The target is the DUF1499 domain-containing protein from Oleidesulfovibrio alaskensis.

Target sequence: MATLPAGGNCTSVKGGLMVSPRRILTFILLMAAATACSAAPPQESSMLPQCPDRPNCVSSLQQGTSHAVPPMALHGTTEAAMETAEQILRQMGAASVSKTENGIHAVFRSRIFGFKDDMHIVADSSQGLLHIRSASRTGYYDFGVNRRRALDFAARYADATRRP

Starting nanobody, numbered sequentially along the chain: QVQLQESGGGLVQAGGSLRLSCAASGRTSSITNMGWFRQAPGKEREFVAAVDFILDKTYNADSVKGRFTISRDNAKNTVSLQMNSLKPEDTAVYYCAAITYDARTREFTAYWGQGTQVTVSS

Predicted structure:
Amino acid sequence: MATLPAGGNCTSVKGGLMVSPRRILTFILLMAAATACSAAPPQESSMLPQCPDRPNCVSSLQQGTSHAVPPMALHGTTEAAMETAEQILRQMGAASVSKTENGIHAVFRSRIFGFKDDMHIVADSSQGLLHIRSASRTGYYDFGVNRRRALDFAARYADATRRP
Amino acid sequence: QVQLQESGGGLVQAGGSLRLSCAASGRTSSITNMGWFRQAPGKEREFVAAVDFILDKTYNADSVKGRFTISRDNAKNTVSLQMNSLKPEDTAVYYCAAITYDARTREFTAYWGQGTQVTVSS
């Protein structure tokens, strides 16, 4: 799916591609002066760091890559979503959970390897989304644990926000 | 609740081949992944290769890509590691690992074998 977290607003052609990855080269050449604008991520490096080239990291901000997981629809206010996310992360057995204004960070500990895994969820209220990244701090292969944990969170969030 | 038994290790000359096997027994129906790690003397245990049983996808460490092939024997919950073009730096104890997932509790558990020695002489 090509709807990347592109700025979209400087639209070349639909934001670039319906729009997409081949754009870097053409984009720069065509817009010699004007084009730096939309490709710049938000100041935070984007909202979440990119996954390194290892299979123990997934991110909803890296669509079209092997790291991809879907983002979630944001329901209600950012504050409500962070409260719901906190409840879910504690139910999933996070060893620690820390909230900020528009994000939440959980640490999970694997009894198996003693590894710590980080899950980050941030709200993008301008697009009505929650983005998620789940990654091991060390090692290379995590047996799919980070992907399954991210999908489990998403399923729980969808369930919690569809119920009356 | 899962026991793993490795076999197939031994001594081989550089350039040679070995095939390791790991058989799982016990409550094997919940295994979602199996794979191999290795540990050389004085070094930390490192990932070698794995099969994700759910995605039907394999993974290899960069140091063994093109030389080692992991495969699954569907009839026995057994994974094998074909190791070709062996080098002295492949000398290590090779450990099998399996991951189970319990959908009711949503918990992952890892099980480890006791290891099998592979020695590659030059």

All structures and binding outcomes here are computed predictions, not laboratory measurements.

Q: What happens with valine in place of Ala110, in the binder's CDR3?

A: The design ranks about level with the starting nanobody, which remains the template. The pose shifts, but valine rests against the target's Ile112 just as alanine does, so the extra bulk seems to add little.

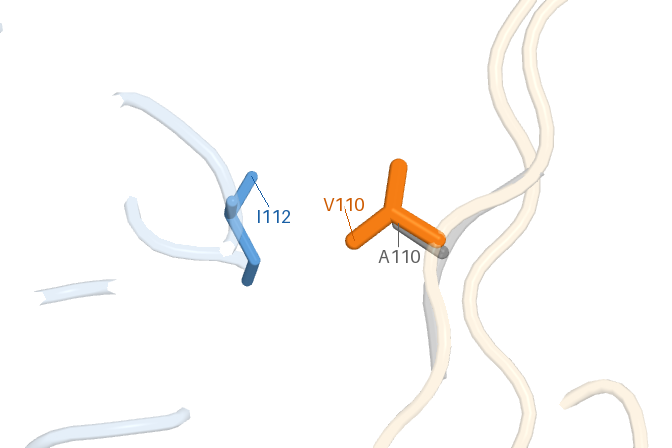
Valine in place of Ala110 beside the target's Ile112, with the old side chain gray, the new one orange and the target's residues blue. These views use one predicted model apiece and draw its polar contacts as dashes; the text follows the consensus of the predictions, so the two can differ.

Q: What about threonine in place of Arg106, also in CDR3?

A: This ranks higher and becomes the template. Arginine forms a salt bridge with the target's Asp152, but also lies near the positive charge of its Arg156. Threonine instead packs against the target's Met92 and hydrogen-bonds to its backbone. In the shifted pose, the binder's Tyr101 gains a hydrogen bond to Asp152 and its Leu55 reaches the target's Arg147, while its Trp112 leaves the target's Phe113. A small, neutral side chain probably fits better between these opposite charges.

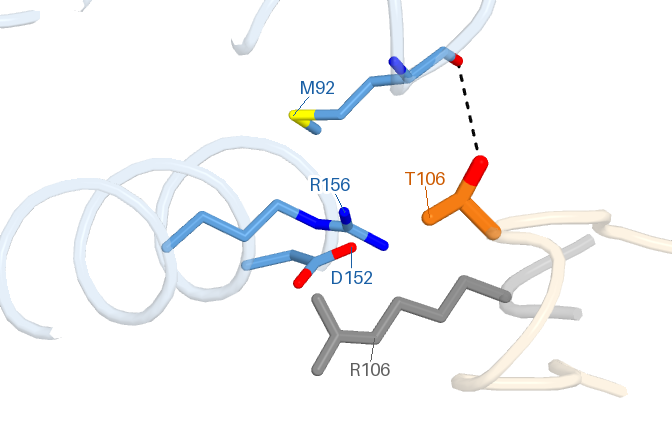
Threonine in place of Arg106, with the target's Met92, Asp152 and Arg156.

Q: How does leucine in place of Asn33, in CDR1, fare?

A: It ranks far lower and is dropped. Asparagine hydrogen-bonds to the target's Tyr141 and to the backbone of its Phe143, and packs against Phe143 too. Leucine is similar in size, but its side chain cannot form hydrogen bonds. No reliable pose emerges, which suggests that this aromatic loop of the target needs a polar partner.

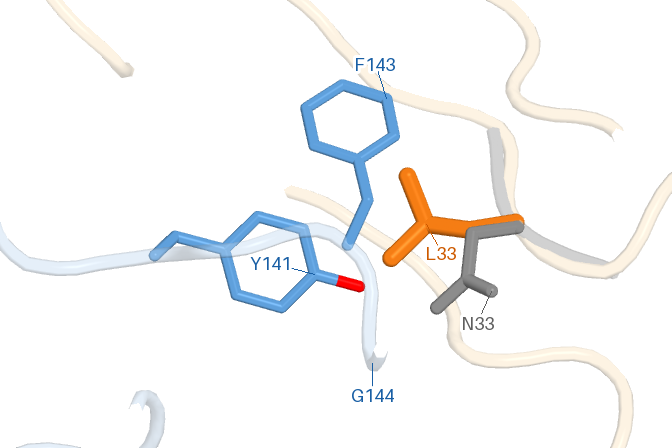
Leucine in place of Asn33, laid onto the template's pose, with the target's Tyr141, Phe143 and Gly144.

Q: Suppose CDR3 takes glutamine in place of Thr106 and isoleucine in place of Phe108?

A: The pair ranks lower, so the template stands. Glutamine gives up the bond to the target's Met92 and only grazes Asp152. Phenylalanine covers the target's helix at Val145 and Arg148, whereas the smaller isoleucine keeps only Arg148. The binder's Leu55 also loses its contact, and Tyr101 its hydrogen bond. Either change could be responsible.

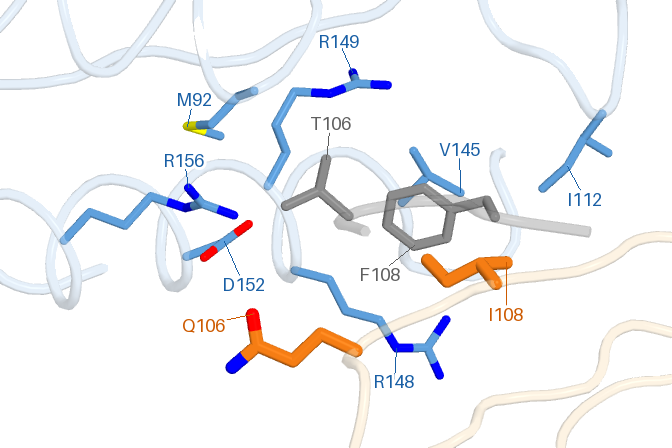
Glutamine in place of Thr106 and isoleucine in place of Phe108, with target residues including Met92, Val145, Arg148 and Asp152.

Q: What does phenylalanine in place of Tyr101, in CDR3, do?

A: It ranks lower and is not kept. Tyrosine lies against the target's Arg148 and hydrogen-bonds to its Asp152. Phenylalanine lacks only the hydroxyl, yet the design has no dependable pose. This template may rely on that bond, though there are no new contacts to check the idea against.

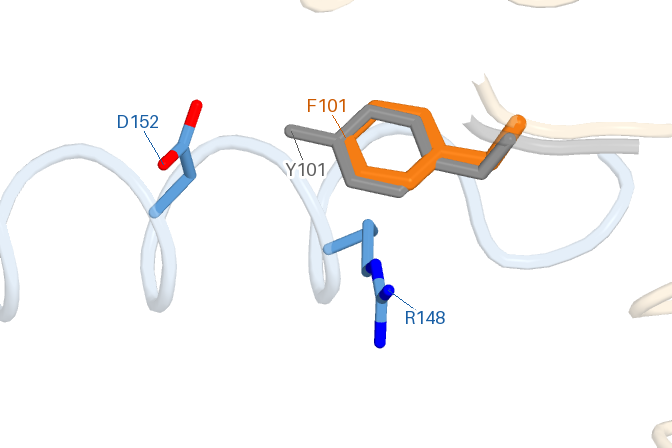
Phenylalanine in place of Tyr101, with the target's Arg148 and Asp152.

Q: And aspartate in place of Thr32 in CDR1, together with proline in place of Leu55 in CDR2?

A: The design ranks far higher and is the new template. Threonine only brushes the target's Phe143, whereas aspartate forms a salt bridge with its Arg148. Proline gives up leucine's packing on the target's Arg147 and makes no lasting contact. The binder's Asp52 replaces Asn33 in hydrogen-bonding to the target's Tyr141, and its Tyr59 and Tyr101 add packing. The new charge pair is a plausible cause, but this design cannot separate the two changes.

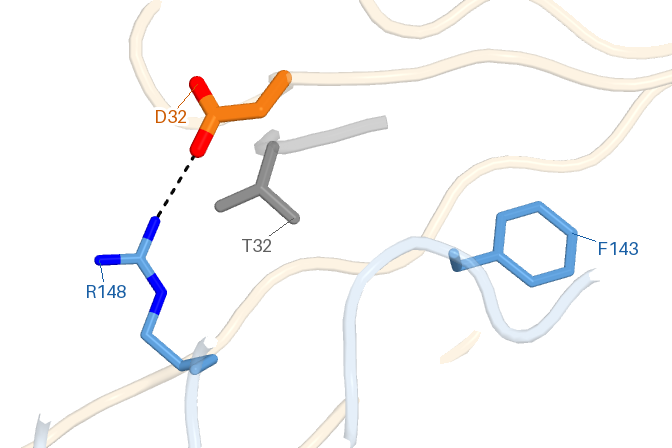
Aspartate in place of Thr32, with the target's Phe143 and Arg148.

Q: What follows from glycine in place of Asp32 and arginine in place of Asp52, in CDR1 and CDR2?

A: A lower rank follows, and both aspartates stay. Glycine loses the salt bridge to the target's Arg148, and arginine barely reaches its Tyr141, which Asp52 both packs against and hydrogen-bonds to. As the pose moves, the binder's Asn33 regains Tyr141, but its Tyr101 leaves the target's Asp152. Making the binder more positive probably suits this arginine-rich surface poorly.

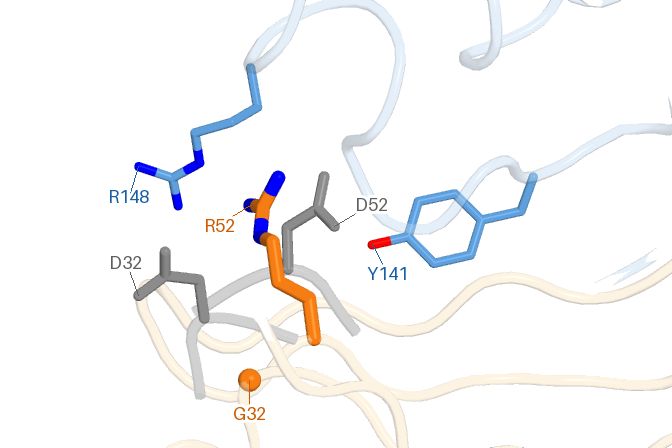
Glycine in place of Asp32 and arginine in place of Asp52, with the target's Tyr141 and Arg148.

Q: How about isoleucine in place of Pro55 and tyrosine in place of Lys57, both in CDR2?

A: Together they rank far higher, and both enter the template. Where proline has no stable contact, isoleucine packs against the target's Ser66 and Arg147. Tyrosine also settles on Ser66, which lysine scarcely touches. The pose adjusts so that the binder's Asn33 and Phe37 engage the target's Tyr141, while its Tyr59 leaves that ring and its Asp52 no longer hydrogen-bonds there. In this template Asp52 forms a salt bridge with Arg147. Fuller packing by CDR2 likely helps, though the credit cannot be divided here.

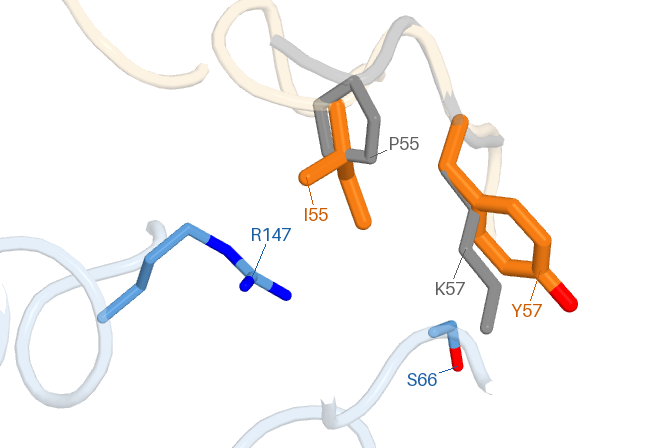
Isoleucine in place of Pro55 and tyrosine in place of Lys57, with the old binder laid onto the new pose near the target's Ser66 and Arg147.

Q: What comes of leucine in place of Ile55 in CDR2, with tyrosine in place of Thr106 in CDR3?

A: This design ranks far lower and is set aside. Leucine keeps the target's Arg147 but misses Ser66. Tyrosine packs on the target's Met92 and Arg156 and hydrogen-bonds to the latter, but lacks threonine's bond to the Met92 backbone. The pose shifts and the binder's Asp52 loses its salt bridge. Either the different branching at 55 or the bulk at 106 could be unsettling the fit.

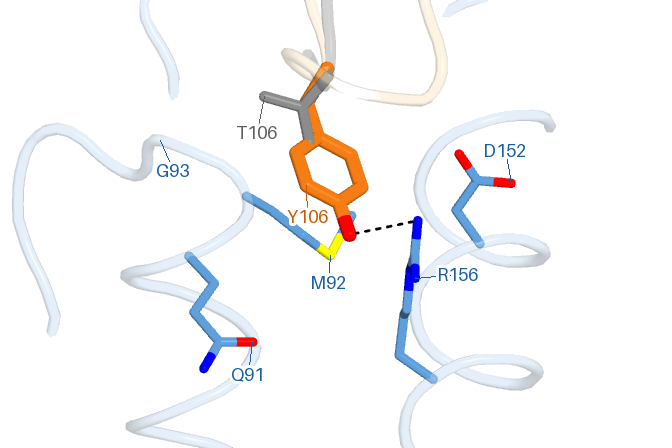
Tyrosine in place of Thr106, with target residues including Met92, Asp152 and Arg156.

Q: What if the only change is glutamate in place of Ile55?

A: It ranks far lower, leaving isoleucine in the template. Although an acid might seem a natural partner for the target's Arg147, glutamate merely packs against it, with no salt bridge, and loses Ser66. New packing by the binder's Ile54 and Tyr57 in the shifted pose does not compensate. The position appears to favor a nonpolar shape that spans both target residues.

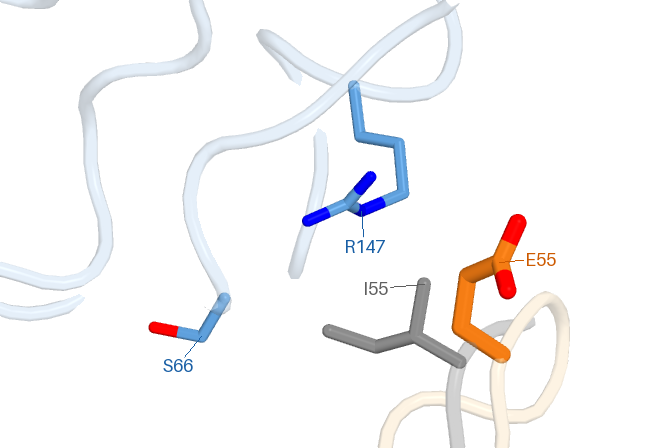
Glutamate in place of Ile55, with the target's Ser66 and Arg147.

Q: And proline in place of Ile55, along with aspartate in place of Glu107 in CDR3?

A: The combination ranks far lower and is discarded. Proline touches the target's Arg147 but not Ser66. The pose moves, the binder's Asn33 comes off the target's Tyr141, and its Asp52 trades the salt bridge for a hydrogen bond to Tyr141. Neither acid at 107 holds a steady contact, so losing isoleucine is the likelier cause.

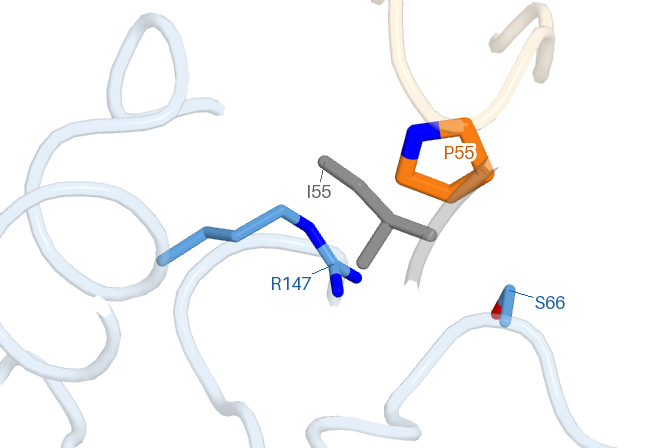
Proline in place of Ile55, with the target's Ser66 and Arg147.

Q: How does phenylalanine in place of Tyr101 fare on the present template?

A: Here it ranks about the same, and tyrosine stays. The ring still packs against the target's Arg148 and Asp152, losing only the hydrogen bond to Asp152. The same change ranks lower on the earlier template, so the contacts acquired since then may make the hydroxyl dispensable.

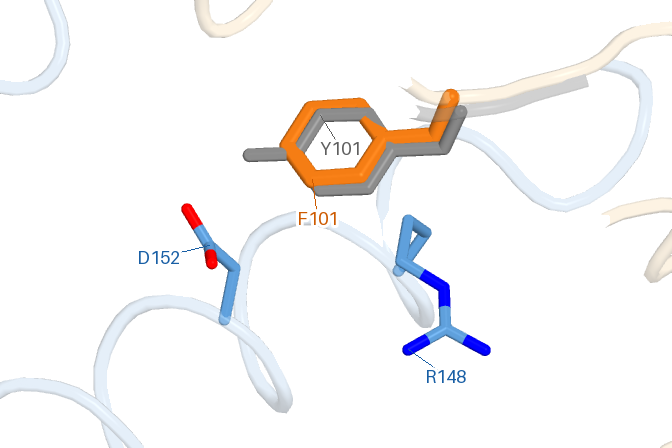
Phenylalanine in place of Tyr101, with the old binder laid onto the new pose near the target's Arg148 and Asp152.

Q: What is the effect of serine in place of Met34, in CDR1?

A: The rank hardly moves, and the template is unchanged. Both side chains have only marginal contact with the target's Tyr141, so there is probably little to lose at the interface. A salt bridge appears between the binder's Glu107 and the target's Arg111, without evident benefit.

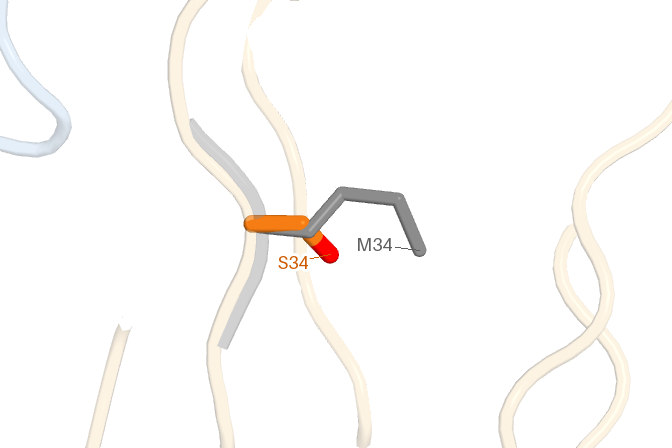
Serine in place of Met34, with the old binder laid onto the new pose and no target residue near enough to draw.

Q: What about glycine in place of Ala110, in CDR3?

A: It ranks level with the template and is not adopted. The pose shifts and alanine's contact with the target's Ile112 disappears. Since valine is also neutral at this position, that contact seems to contribute little.

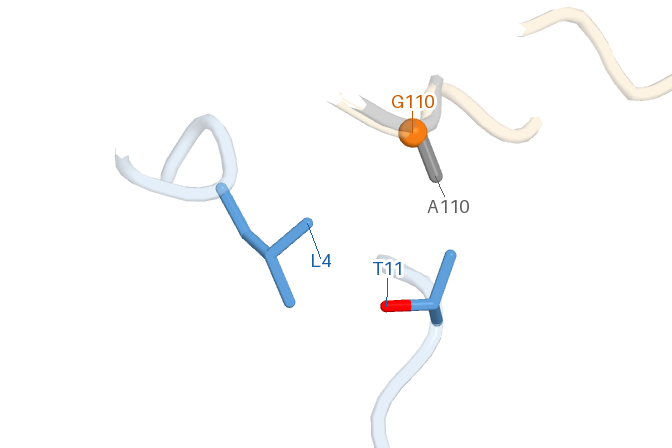
Glycine in place of Ala110, with the old binder laid onto the new pose and the target's Leu4 and Thr11 drawn.

Q: Suppose valine goes in place of Ala97, at the base of CDR3?

A: The design ranks much as before, so alanine remains. Both residues pack on the target's Phe143. In the adjusted pose the binder's Phe47 and Ala50 gain contact with that ring, while its Trp112 loses it and its Phe37 leaves the target's Tyr141. The packing looks redistributed more than improved.

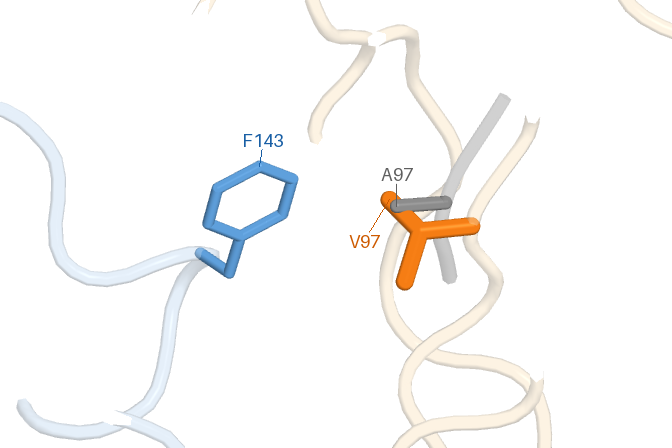
Valine in place of Ala97, with the target's Phe143.

Q: What happens with phenylalanine in place of Ala50 in CDR2 and aspartate in place of Thr106 in CDR3?

A: The result ranks far lower, and neither change is kept. Phenylalanine extends alanine's packing on the target's Tyr141 to Phe143, but the pose shifts and the binder loses Asn33's bond to Tyr141 and Asp52's salt bridge. Aspartate abandons the target's Met92 and sits beside its negatively charged Asp152. Crowding, repulsion or both could account for the fall.

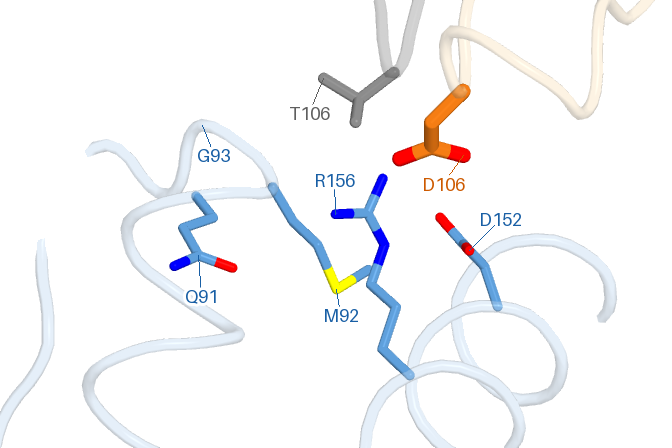
Aspartate in place of Thr106, with target residues including Met92, Asp152 and Arg156.

Q: And glycine in place of both Asp32 in CDR1 and Phe108 in CDR3?

A: This ranks far lower and is not carried forward. The salt bridge to the target's Arg148 goes, as does the ring's packing on Val145 and Arg148. Neither glycine keeps hold of the target, and the binder adopts a different pose. The two side chains probably help secure the helix together, though their shares are unknown.

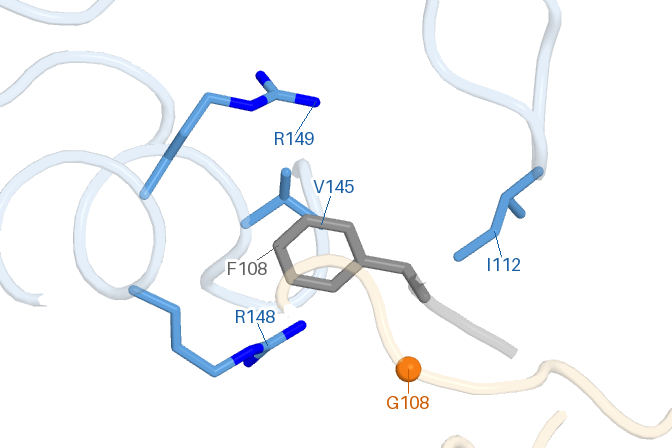
Glycine in place of Phe108, with the target's Ile112, Val145, Arg148 and Arg149.

Q: What does serine in place of Asp32 do on its own?

A: It ranks lower, so aspartate is retained. Serine is small and polar but uncharged, and it only skims the target's Phe143 and Arg148. The binder's Ile54 picks up packing on the target's Leu151, which is not enough. This lone change supports the inference that the salt bridge itself matters.

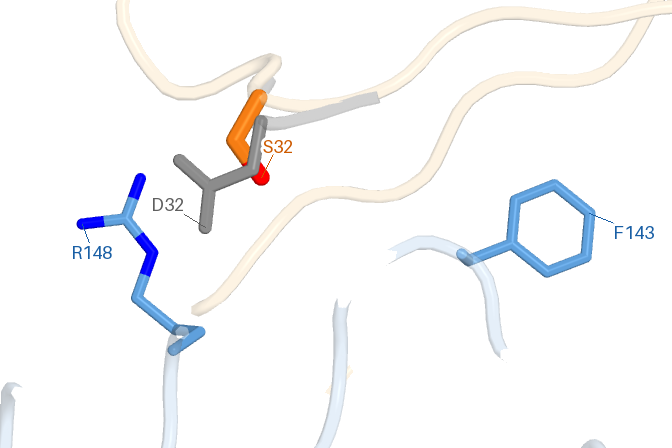
Serine in place of Asp32, with the target's Phe143 and Arg148.

The best design overall carries aspartate in place of Thr32, isoleucine in place of Leu55, tyrosine in place of Lys57 and threonine in place of Arg106. It ranks far higher than the starting nanobody, and its interface is predicted with confidence.

Final sequence: QVQLQESGGGLVQAGGSLRLSCAASGRTSSIDNMGWFRQAPGKEREFVAAVDFIIDYTYNADSVKGRFTISRDNAKNTVSLQMNSLKPEDTAVYYCAAITYDARTTEFTAYWGQGTQVTVSS

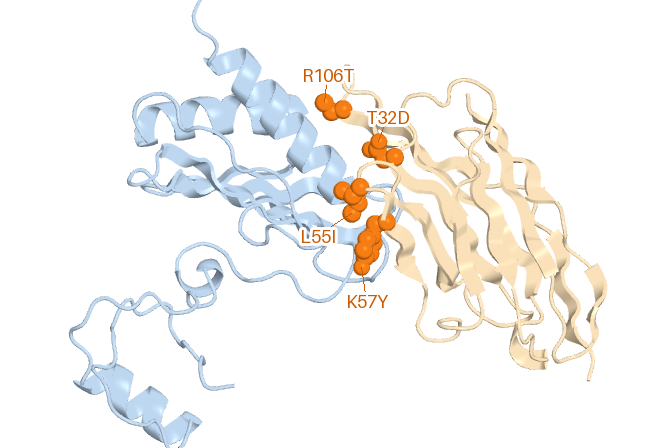
The whole final complex, with the target pale blue, the binder pale orange and the side chains that differ from the start as orange spheres.

Q: What does this target want from a binder?

A: Around the target's Tyr141 and Phe143, the predictions favor hydrogen bonds from the binder's Asn33, surrounded by nonpolar packing from its Phe37, Phe47, Ala50, Ala97, Ile99 and Trp112. Along the target's charged helix, they favor an acid at binder position 32 for Arg148, and the best design pairs its Asp52 with Arg147. Aromatic rings at binder positions 101 and 108 lie against that helix, and the hydroxyl at 101 appears optional in the final setting.

They also favor isoleucine at binder position 55, spanning the target's Ser66 and Arg147, with tyrosine at 57 alongside. At 106 the preference is for a small, neutral threonine that bonds to the backbone of the target's Met92. Binder positions 34, 97 and 110 tolerate the changes tried without gaining from them.

The predictions argue against leucine at 33, an uncharged residue at 32, glutamate at 55 and arginine at 106. With less certainty, because these changes come in pairs, they also disfavor arginine at 52, bulk at 50, leucine or proline in place of Ile55, a larger or acidic residue at 106, and loss of the ring at 108.